# Replacements in a minibinder against a bacterial multidrug DMT transporter permease

Target permease sequence: MAVEIKYVVVRGGVEKMTFASKKEADAYDKLLDTADELMTLLAGAPIELAPEQQESLAFYLAEQRDVLQTLLRGGKVQAGTKEEEASAAKRKEKPLKQVA

Starting binder sequence: SARASFLRELAEAPGLSDEQKKIIRQFMMYAASKAQRGDIEALDRALREVGKKYPPAYDVAKKFVEEVKEEIEAARQ

Predicted starting complex, target first:
Amino acid sequence: MAVEIKYVVVRGGVEKMTFASKKEADAYDKLLDTADELMTLLAGAPIELAPEQQESLAFYLAEQRDVLQTLLRGGKVQAGTKEEEASAAKRKEKPLKQVA
Amino acid sequence: SARASFLRELAEAPGLSDEQKKIIRQFMMYAASKAQRGDIEALDRALREVGKKYPPAYDVAKKFVEEVKEEIEAARQ
């Protein structure tokens, strides 16, 4: 007889999911923590969201954590093929132009 | 798309509460995201757990897993 160990992620008394690996369970639990913090952040946004839409968006942003970190550090989400010159061409610093 | 079809079909699946559908939706989206970043087996693990806990969702989730795998293969071309 083999021993099976299962890890259940429970939030507020609700079973969210079961994992065979503690590592995966911990990662999912941390993801849900991040999503909860994003719910707080989104509550301050100047946009009307139904509670379920806000929850879905928070969860999506939590999933995209690495992409978001890259973007916030000034990186790019998309890797272009003509890398160096394309990046240099994006050096768009144009002086503000007087407009009538 | 695989995600849009999954959401629609899961919403119509009998034998599941709204809370159960939400849990399944979030979990399968998580698995799809991991698969798109290289952990293809996350979809299979997620399907197995969903099938155990929520048998009425198995067929819908299996179809989603197959479609996401096809999208990932197509994107590698």

Every structure and change in binding described here is computed, not measured.

## Trial 1: K22D, Q26R and K53E

In the binder's second helix, Lys22 pairs with target Glu55 and Gln26 rests on target Phe59; in its third, Lys53 meets target Glu15 and Met17. What is the likely effect of K22D, Q26R and K53E?

Likely a loss in binding, so the starting design remains the template, the best design so far. No reliable pose emerges. Reversing two charges probably turns salt bridges into repulsions, though no replacement is isolated.

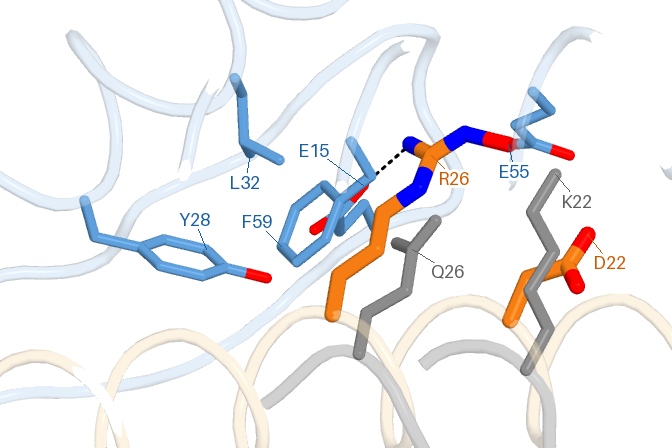
Q26R and K22D near target Glu55 and Phe59, with old side chains gray, new ones orange and target residues blue. Only one of the repeated predictions is pictured each time, with dashes for its possible hydrogen bonds; the text counts only contacts that most of the models share.

## Trial 2: I23K, F27I and R45H

The binder's second helix sets Ile23 against target Lys16, and Phe27 against target Met17, Phe19 and Tyr28; its third-helix Arg45 pairs with target Glu24. Do I23K, F27I and R45H amount to a downgrade?

Yes, a predicted downgrade. The binder cannot be placed with confidence. A lysine facing target Lys16 and a weakened salt bridge could both contribute.

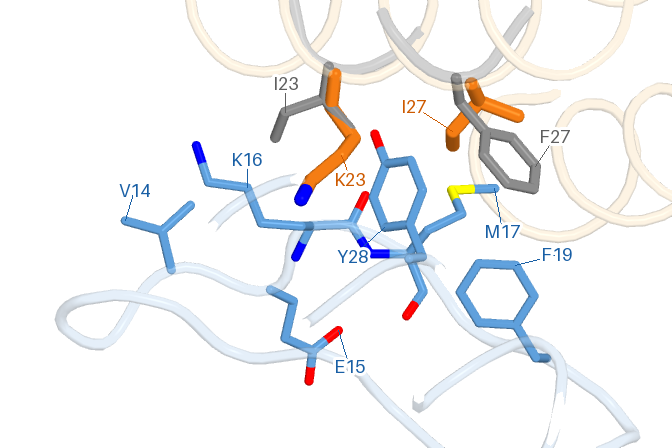
F27I and I23K, laid onto the template's pose, near target Lys16, Met17, Phe19 and Tyr28.

## Trial 3: S33T

Binder Ser33, in the second helix, touches and hydrogen-bonds to target Glu63. Does S33T give the target a stronger partner?

No, a roughly equivalent one is predicted, and the template stays. Threonine also carries a hydroxyl and keeps the hydrogen bond, which probably explains the tolerance.

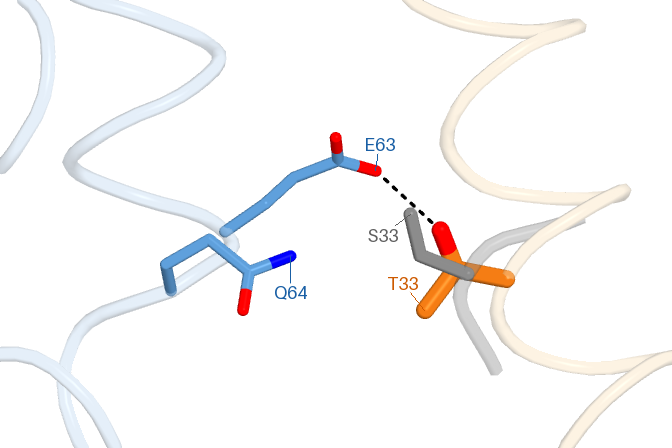
S33T beside target Glu63 and Gln64.

## Trial 4: E49K

Binder Glu49, in the third helix, only grazes target Met17 and Thr18. How would you characterise the effect of E49K?

Neutral: predicted binding is about the same, and Glu49 stays. The lysine hydrogen-bonds to the backbone of target Thr18, while binder Lys53 leaves target Met17, so gains and losses may cancel.

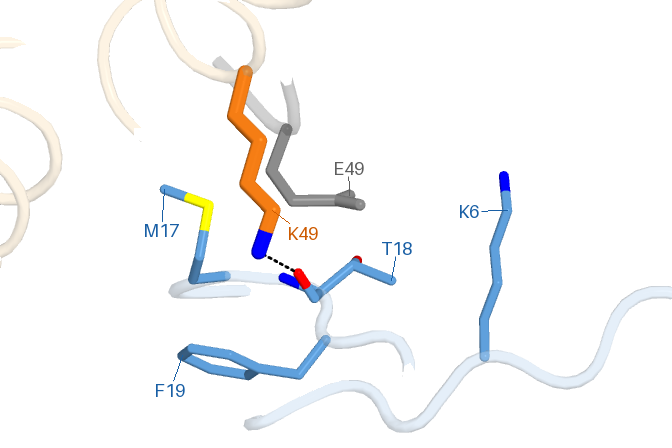
E49K beside target Met17, Thr18 and Phe19.

## Trial 5: F27G

Binder Phe27 lies against target Met17, Phe19 and Tyr28. Will the target be bound less tightly after F27G?

No, far more tightly in the prediction, and this variant becomes the template. Gly27's backbone hydrogen-bonds to target Tyr28. Binder Tyr30 trades target Phe59 for Phe19 and a hydrogen bond to Glu24, while binder Glu49 bonds to the backbone of target Thr18. The bulky ring, for all its contacts, may have held the two surfaces apart.

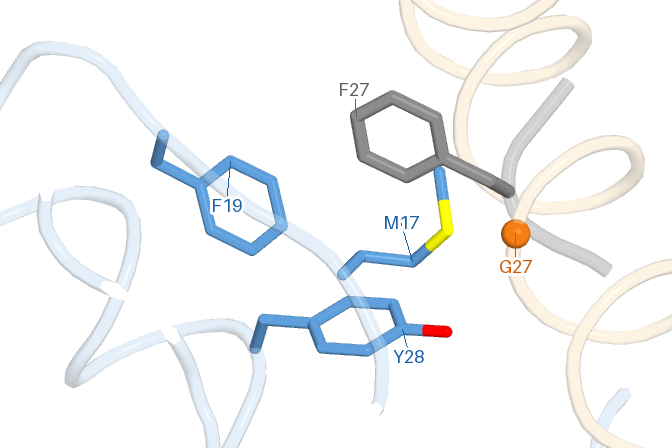
F27G facing target Met17, Phe19 and Tyr28.

## Trial 6: I23E, S33H and E49G

Binder Ile23 touches target Lys16, while binder Ser33 and Glu49 hydrogen-bond to target Glu63 and Thr18, respectively. Is it true that the variant with I23E, S33H and E49G binds more poorly?

Yes, far more poorly by prediction, and it is dropped. No dependable pose is found. Glycine removes the side chain that reached target Thr18, a plausible cause, but the other replacements may share the blame.

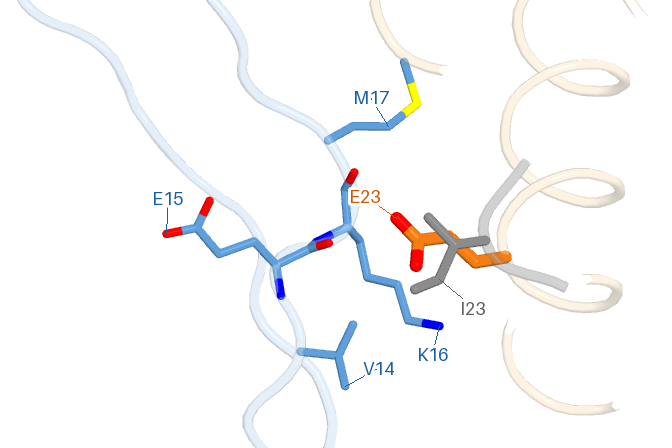
I23E near target Glu15, Lys16 and Met17.

## Trial 7: E49F

Binder Glu49 now lies along target Met17 and Thr18, hydrogen-bonding to the latter's backbone and side chain. What is the likely effect of E49F?

Likely a large loss in binding, so Glu49 stays. The ring spreads over target Glu15 to Thr18 but makes no hydrogen bonds, and binder Arg3 loses its salt bridge to target Glu63. Broader packing apparently cannot replace polar bonds to this strand.

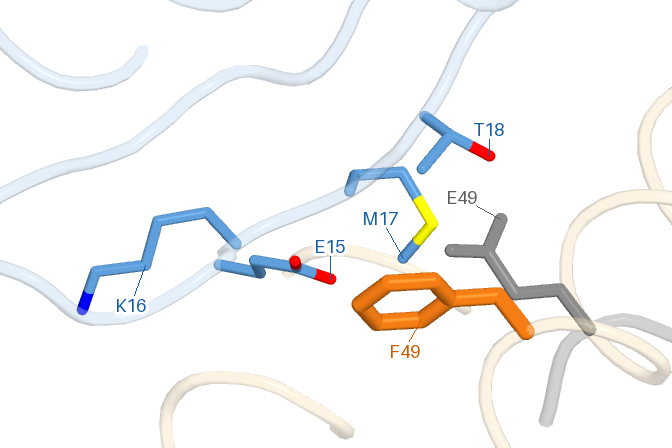
E49F against target Glu15, Lys16, Met17 and Thr18.

## Trial 8: G27P

The backbone of binder Gly27 hydrogen-bonds to target Tyr28. Should G27P be considered a downgrade?

Yes, a severe predicted downgrade, and glycine is retained. The pose becomes uncertain. Proline restores bulk where the surfaces seem to need a close approach, and it may also distort the helix.

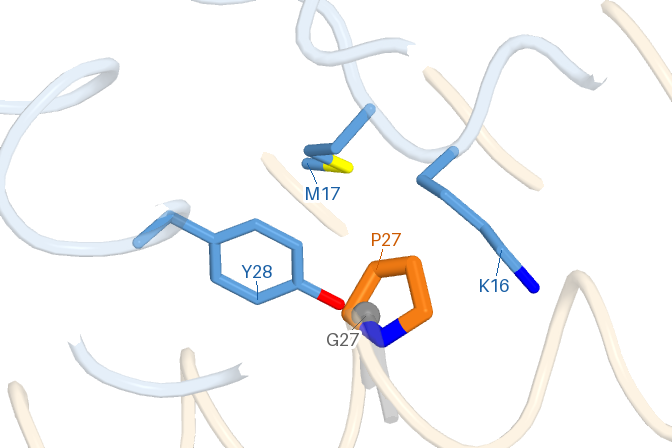
G27P near target Lys16, Met17 and Tyr28.

## Trial 9: L7K, E19D and E49R

The binder's first-helix Leu7 brushes target Ser56, its second-helix Glu19 rests on target Val14, and its Glu49 holds target Thr18. Do L7K, E19D and E49R give the target a stronger partner?

No, a much weaker one is predicted, and the template stands. There is no trustworthy pose to inspect. Disturbing the bonds to target Thr18 is one possible cause.

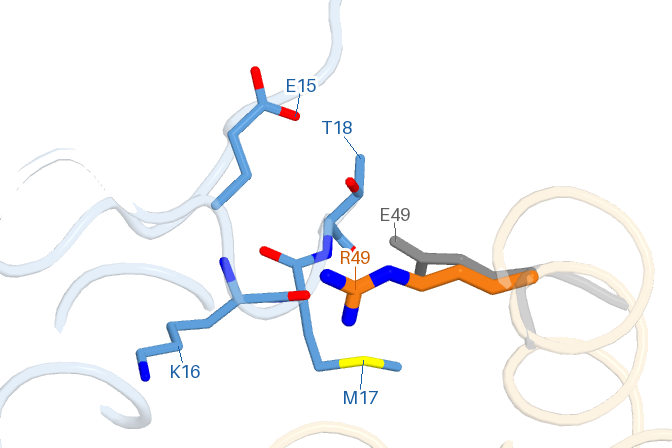
E49R, superimposed on the template's pose, near target Met17 and Thr18.

## Trial 10: K22S

Binder Lys22 now leans on target Glu55 without a salt bridge. How is the effect of K22S best described?

Favourable: predicted binding improves, and K22S joins the template. Ser22 hydrogen-bonds to target Glu55. Binder Arg25 and Tyr30 gain contact with target Glu52 and Phe59, respectively, although binder Arg3 loses its salt bridge. The shorter side chain may let the binder settle closer to this target helix.

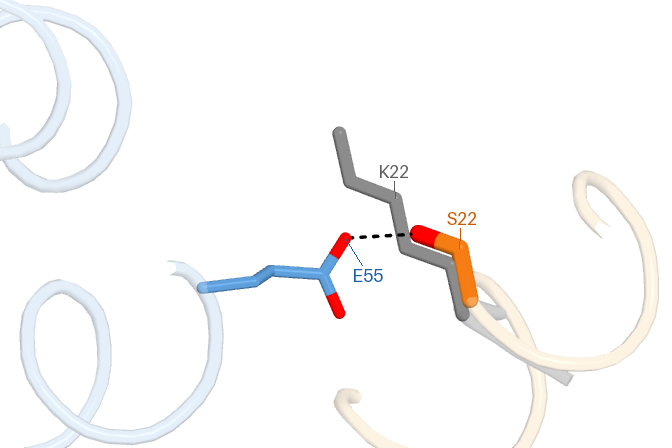
K22S beside target Glu55.

## Trial 11: Q26N, S33T and E49F

Binder Gln26 contacts target Glu55 and Phe59, while binder Ser33 and Glu49 bond to target Glu63 and Thr18. Will the target be held less tightly after Q26N, S33T and E49F?

Yes, far less tightly as modelled, so none is kept. No convincing pose appears. E49F is the leading suspect, having done badly alone.

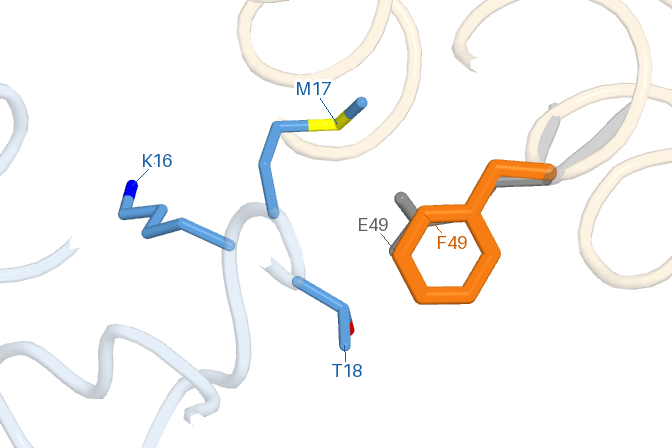
E49F, overlaid on the template's pose, near target Lys16, Met17 and Thr18.

## Trial 12: Q26N

Binder Gln26 spans target Glu55 and Phe59. Is it true that the variant with only Q26N binds more poorly?

No, predicted binding is comparable, and the template is unchanged. The shorter asparagine keeps target Phe59 but lets go of Glu55, suggesting that this second contact is dispensable.

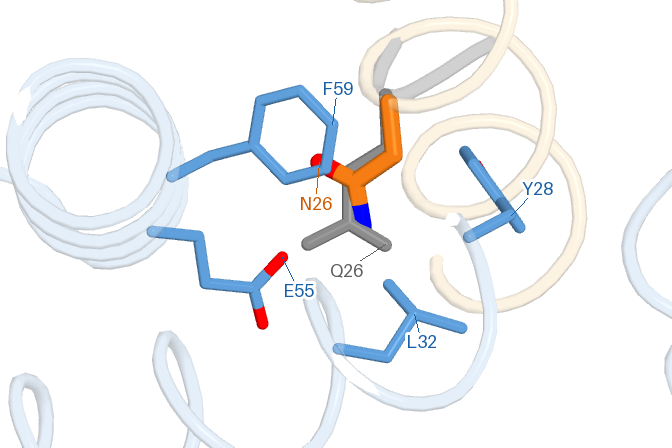
Q26N near target Glu55 and Phe59.

## Trial 13: A46Q

Binder Ala46, in the third helix, scarcely reaches target Met17. What is A46Q likely to do?

It is likely to weaken binding, so alanine stays. Glutamine presses on target Met17, but binder Glu49 loses that contact, and binder Gly27 and Tyr30 lose their hydrogen bonds to target Tyr28 and Glu24. The longer side chain may act as a wedge.

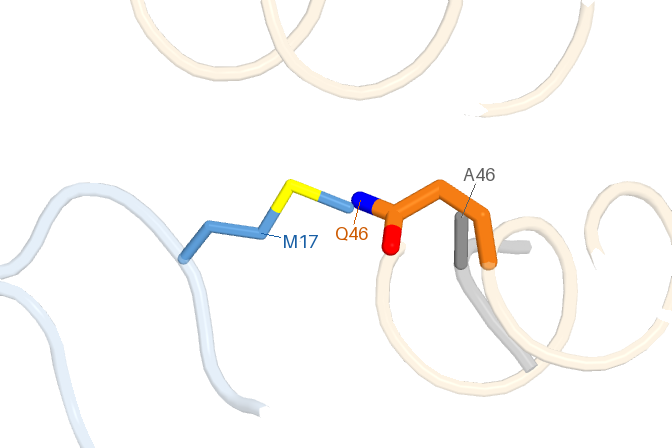
A46Q beside target Met17.

## Trial 14: E19Q

Binder Glu19 sits against target Val14. Does E19Q count as a downgrade?

No, the prediction is essentially a lateral move, and it is not adopted. The similarly sized glutamine keeps the contact, so charge seems to matter little here.

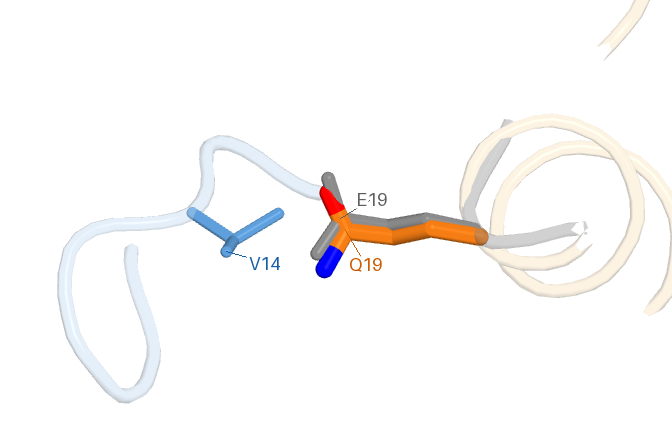
E19Q beside target Val14.

## Trial 15: S33R, Q36R and K53L

Binder Ser33 bonds to target Glu63, and Gln36, a turn along the same helix, skims target Lys82. Binder Lys53 lightly touches target Glu15, Lys16 and Thr18. Do S33R, Q36R and K53L make a stronger partner?

No, a far weaker one is expected, and it is set aside. The binder has no reliable placement. Arginine might crowd the space serine occupied, but the contacts cannot identify the cause.

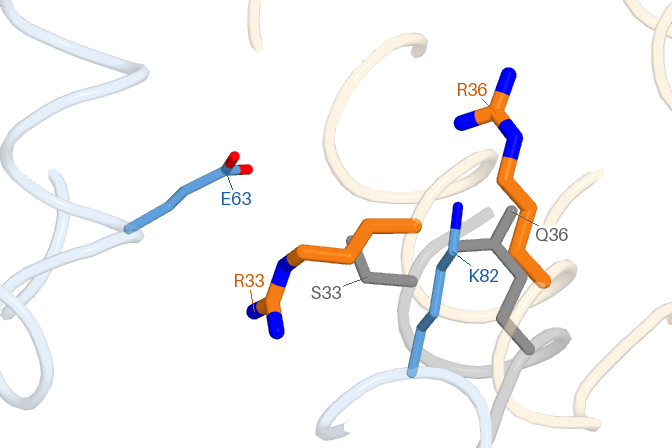
S33R and Q36R near target Glu63 and Lys82.

## Trial 16: R25A

Binder Arg25, in the second helix, lies against target Glu52 and forms a salt bridge with target Glu55. How would you characterise R25A?

Very unfavourable: predicted binding suffers greatly, and arginine stays. Alanine makes no lasting target contact, and binder Gln26 slips off target Glu55. This acidic patch appears to need a long, positive side chain.

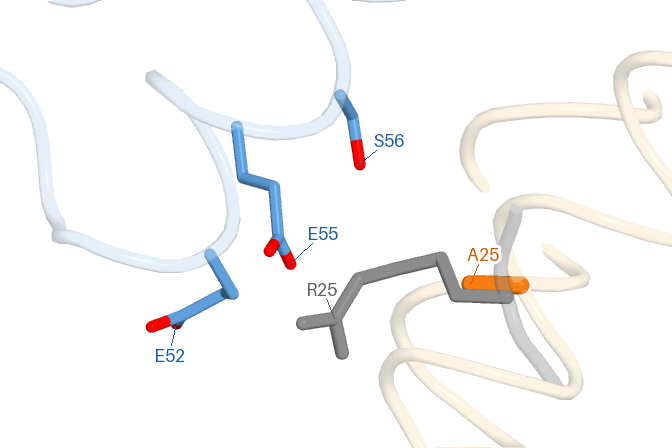
R25A facing target Glu52, Glu55 and Ser56.

## Trial 17: R3F, A11R and Q26P

In the binder's first helix, Arg3 just reaches target Glu63 and Ala11 has no stable target contact; binder Gln26 touches target Glu55 and Phe59. Will the target be bound less tightly after R3F, A11R and Q26P?

No, more tightly by prediction, and all three enter the template. Phe3 rests on target Ser56, Arg11 forms a salt bridge with target Glu52, and Pro26 keeps target Phe59. Binder Met29 gains target Tyr60, while binder Ser22 loses its hydrogen bond. Engaging the first helix may help, but no single replacement can be credited.

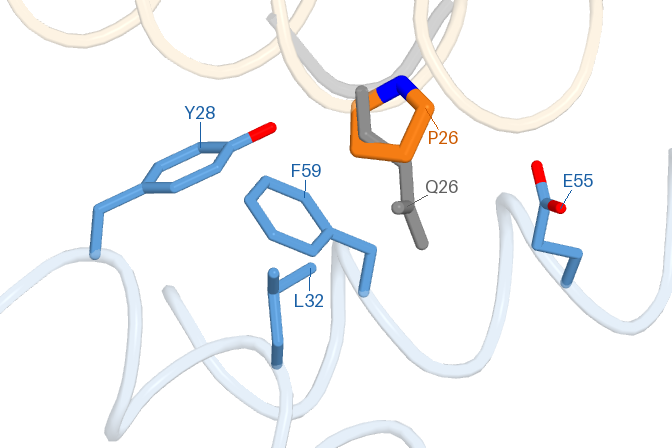
Q26P near target Tyr28, Leu32, Glu55 and Phe59.

## Trial 18: E49F

In the new template, binder Glu49 still touches target Met17 and hydrogen-bonds to target Thr18. Is it true that the E49F variant binds more poorly here?

Yes, far more poorly as computed, and it is discarded. The ring again covers target Glu15 to Thr18, and binder Lys53 pairs with target Glu15, but binder Glu19 leaves target Val14. The missing hydrogen bonds remain the likely reason.

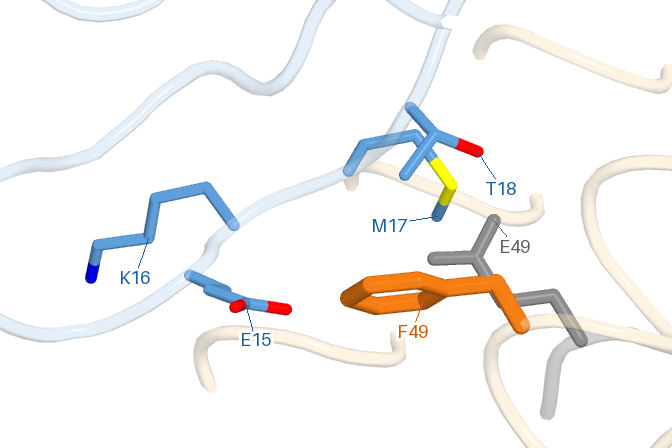
E49F alongside target Glu15, Lys16, Met17 and Thr18.

## Trial 19: D18A, I23T and E49F

The binder's second-helix Asp18 has no persistent target contact, its Ile23 touches target Lys16, and its Glu49 bonds to target Thr18. What is the likely effect of D18A, I23T and E49F?

Likely a loss in binding, so the template holds. Ala18 stays off the interface, Thr23 adds a hydrogen bond to target Lys16, and Phe49 again trades polar bonds for packing. Thr23 may soften the cost of E49F, though its effect is not isolated.

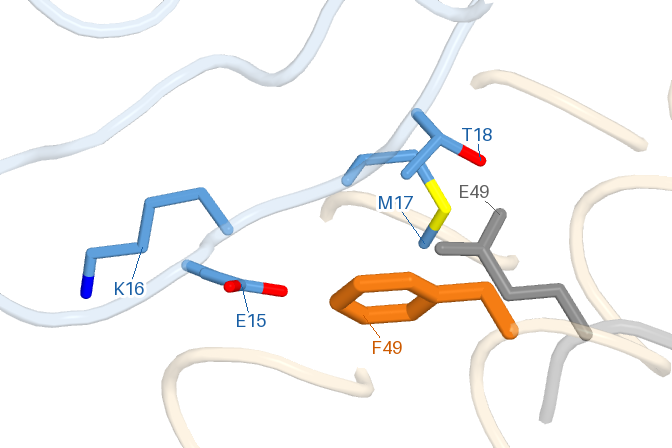
E49F over target Glu15, Lys16, Met17 and Thr18.

## What the target wants from a binder

The best design comes from trial 17 and carries R3F, A11R, K22S, Q26P and F27G. It is predicted to bind far better than the start, with a confidently modelled interface.

Its sequence: SAFASFLRELREAPGLSDEQKSIIRPGMMYAASKAQRGDIEALDRALREVGKKYPPAYDVAKKFVEEVKEEIEAARQ

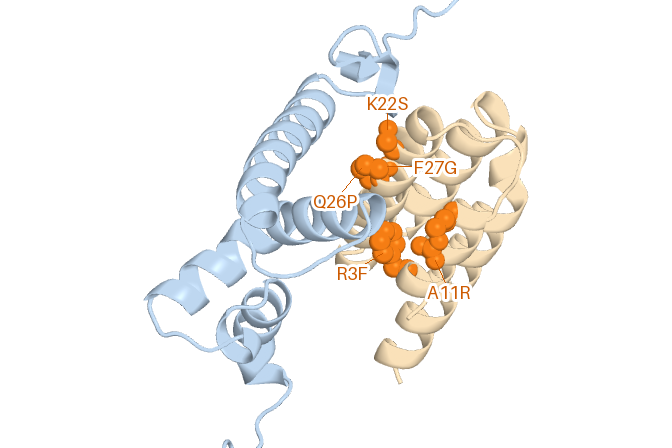
The final complex, with the target pale blue, the binder pale orange and side chains that differ from the start as orange spheres.

The predictions favour a close fit along the binder's second helix. Glycine at position 27 lets the backbone meet target Tyr28, while binder Tyr30 sits among target Phe19, Tyr28, Leu31 and Phe59 and bonds to target Glu24. Position 22 does better with serine than lysine, position 26 accepts several residues that touch target Phe59, and position 33 suits a small hydroxyl side chain facing target Glu63.

They also favour polar anchors on either side. Binder Arg25, joined by Arg11, meets the acidic target Glu52 and Glu55, and binder Glu49 hydrogen-bonds to the target strand at Thr18.

They argue against phenylalanine or proline at binder position 27, glutamine's extra bulk at 46, trimming Arg25 to alanine, and exchanging the hydrogen bonds at 49 for an aromatic ring.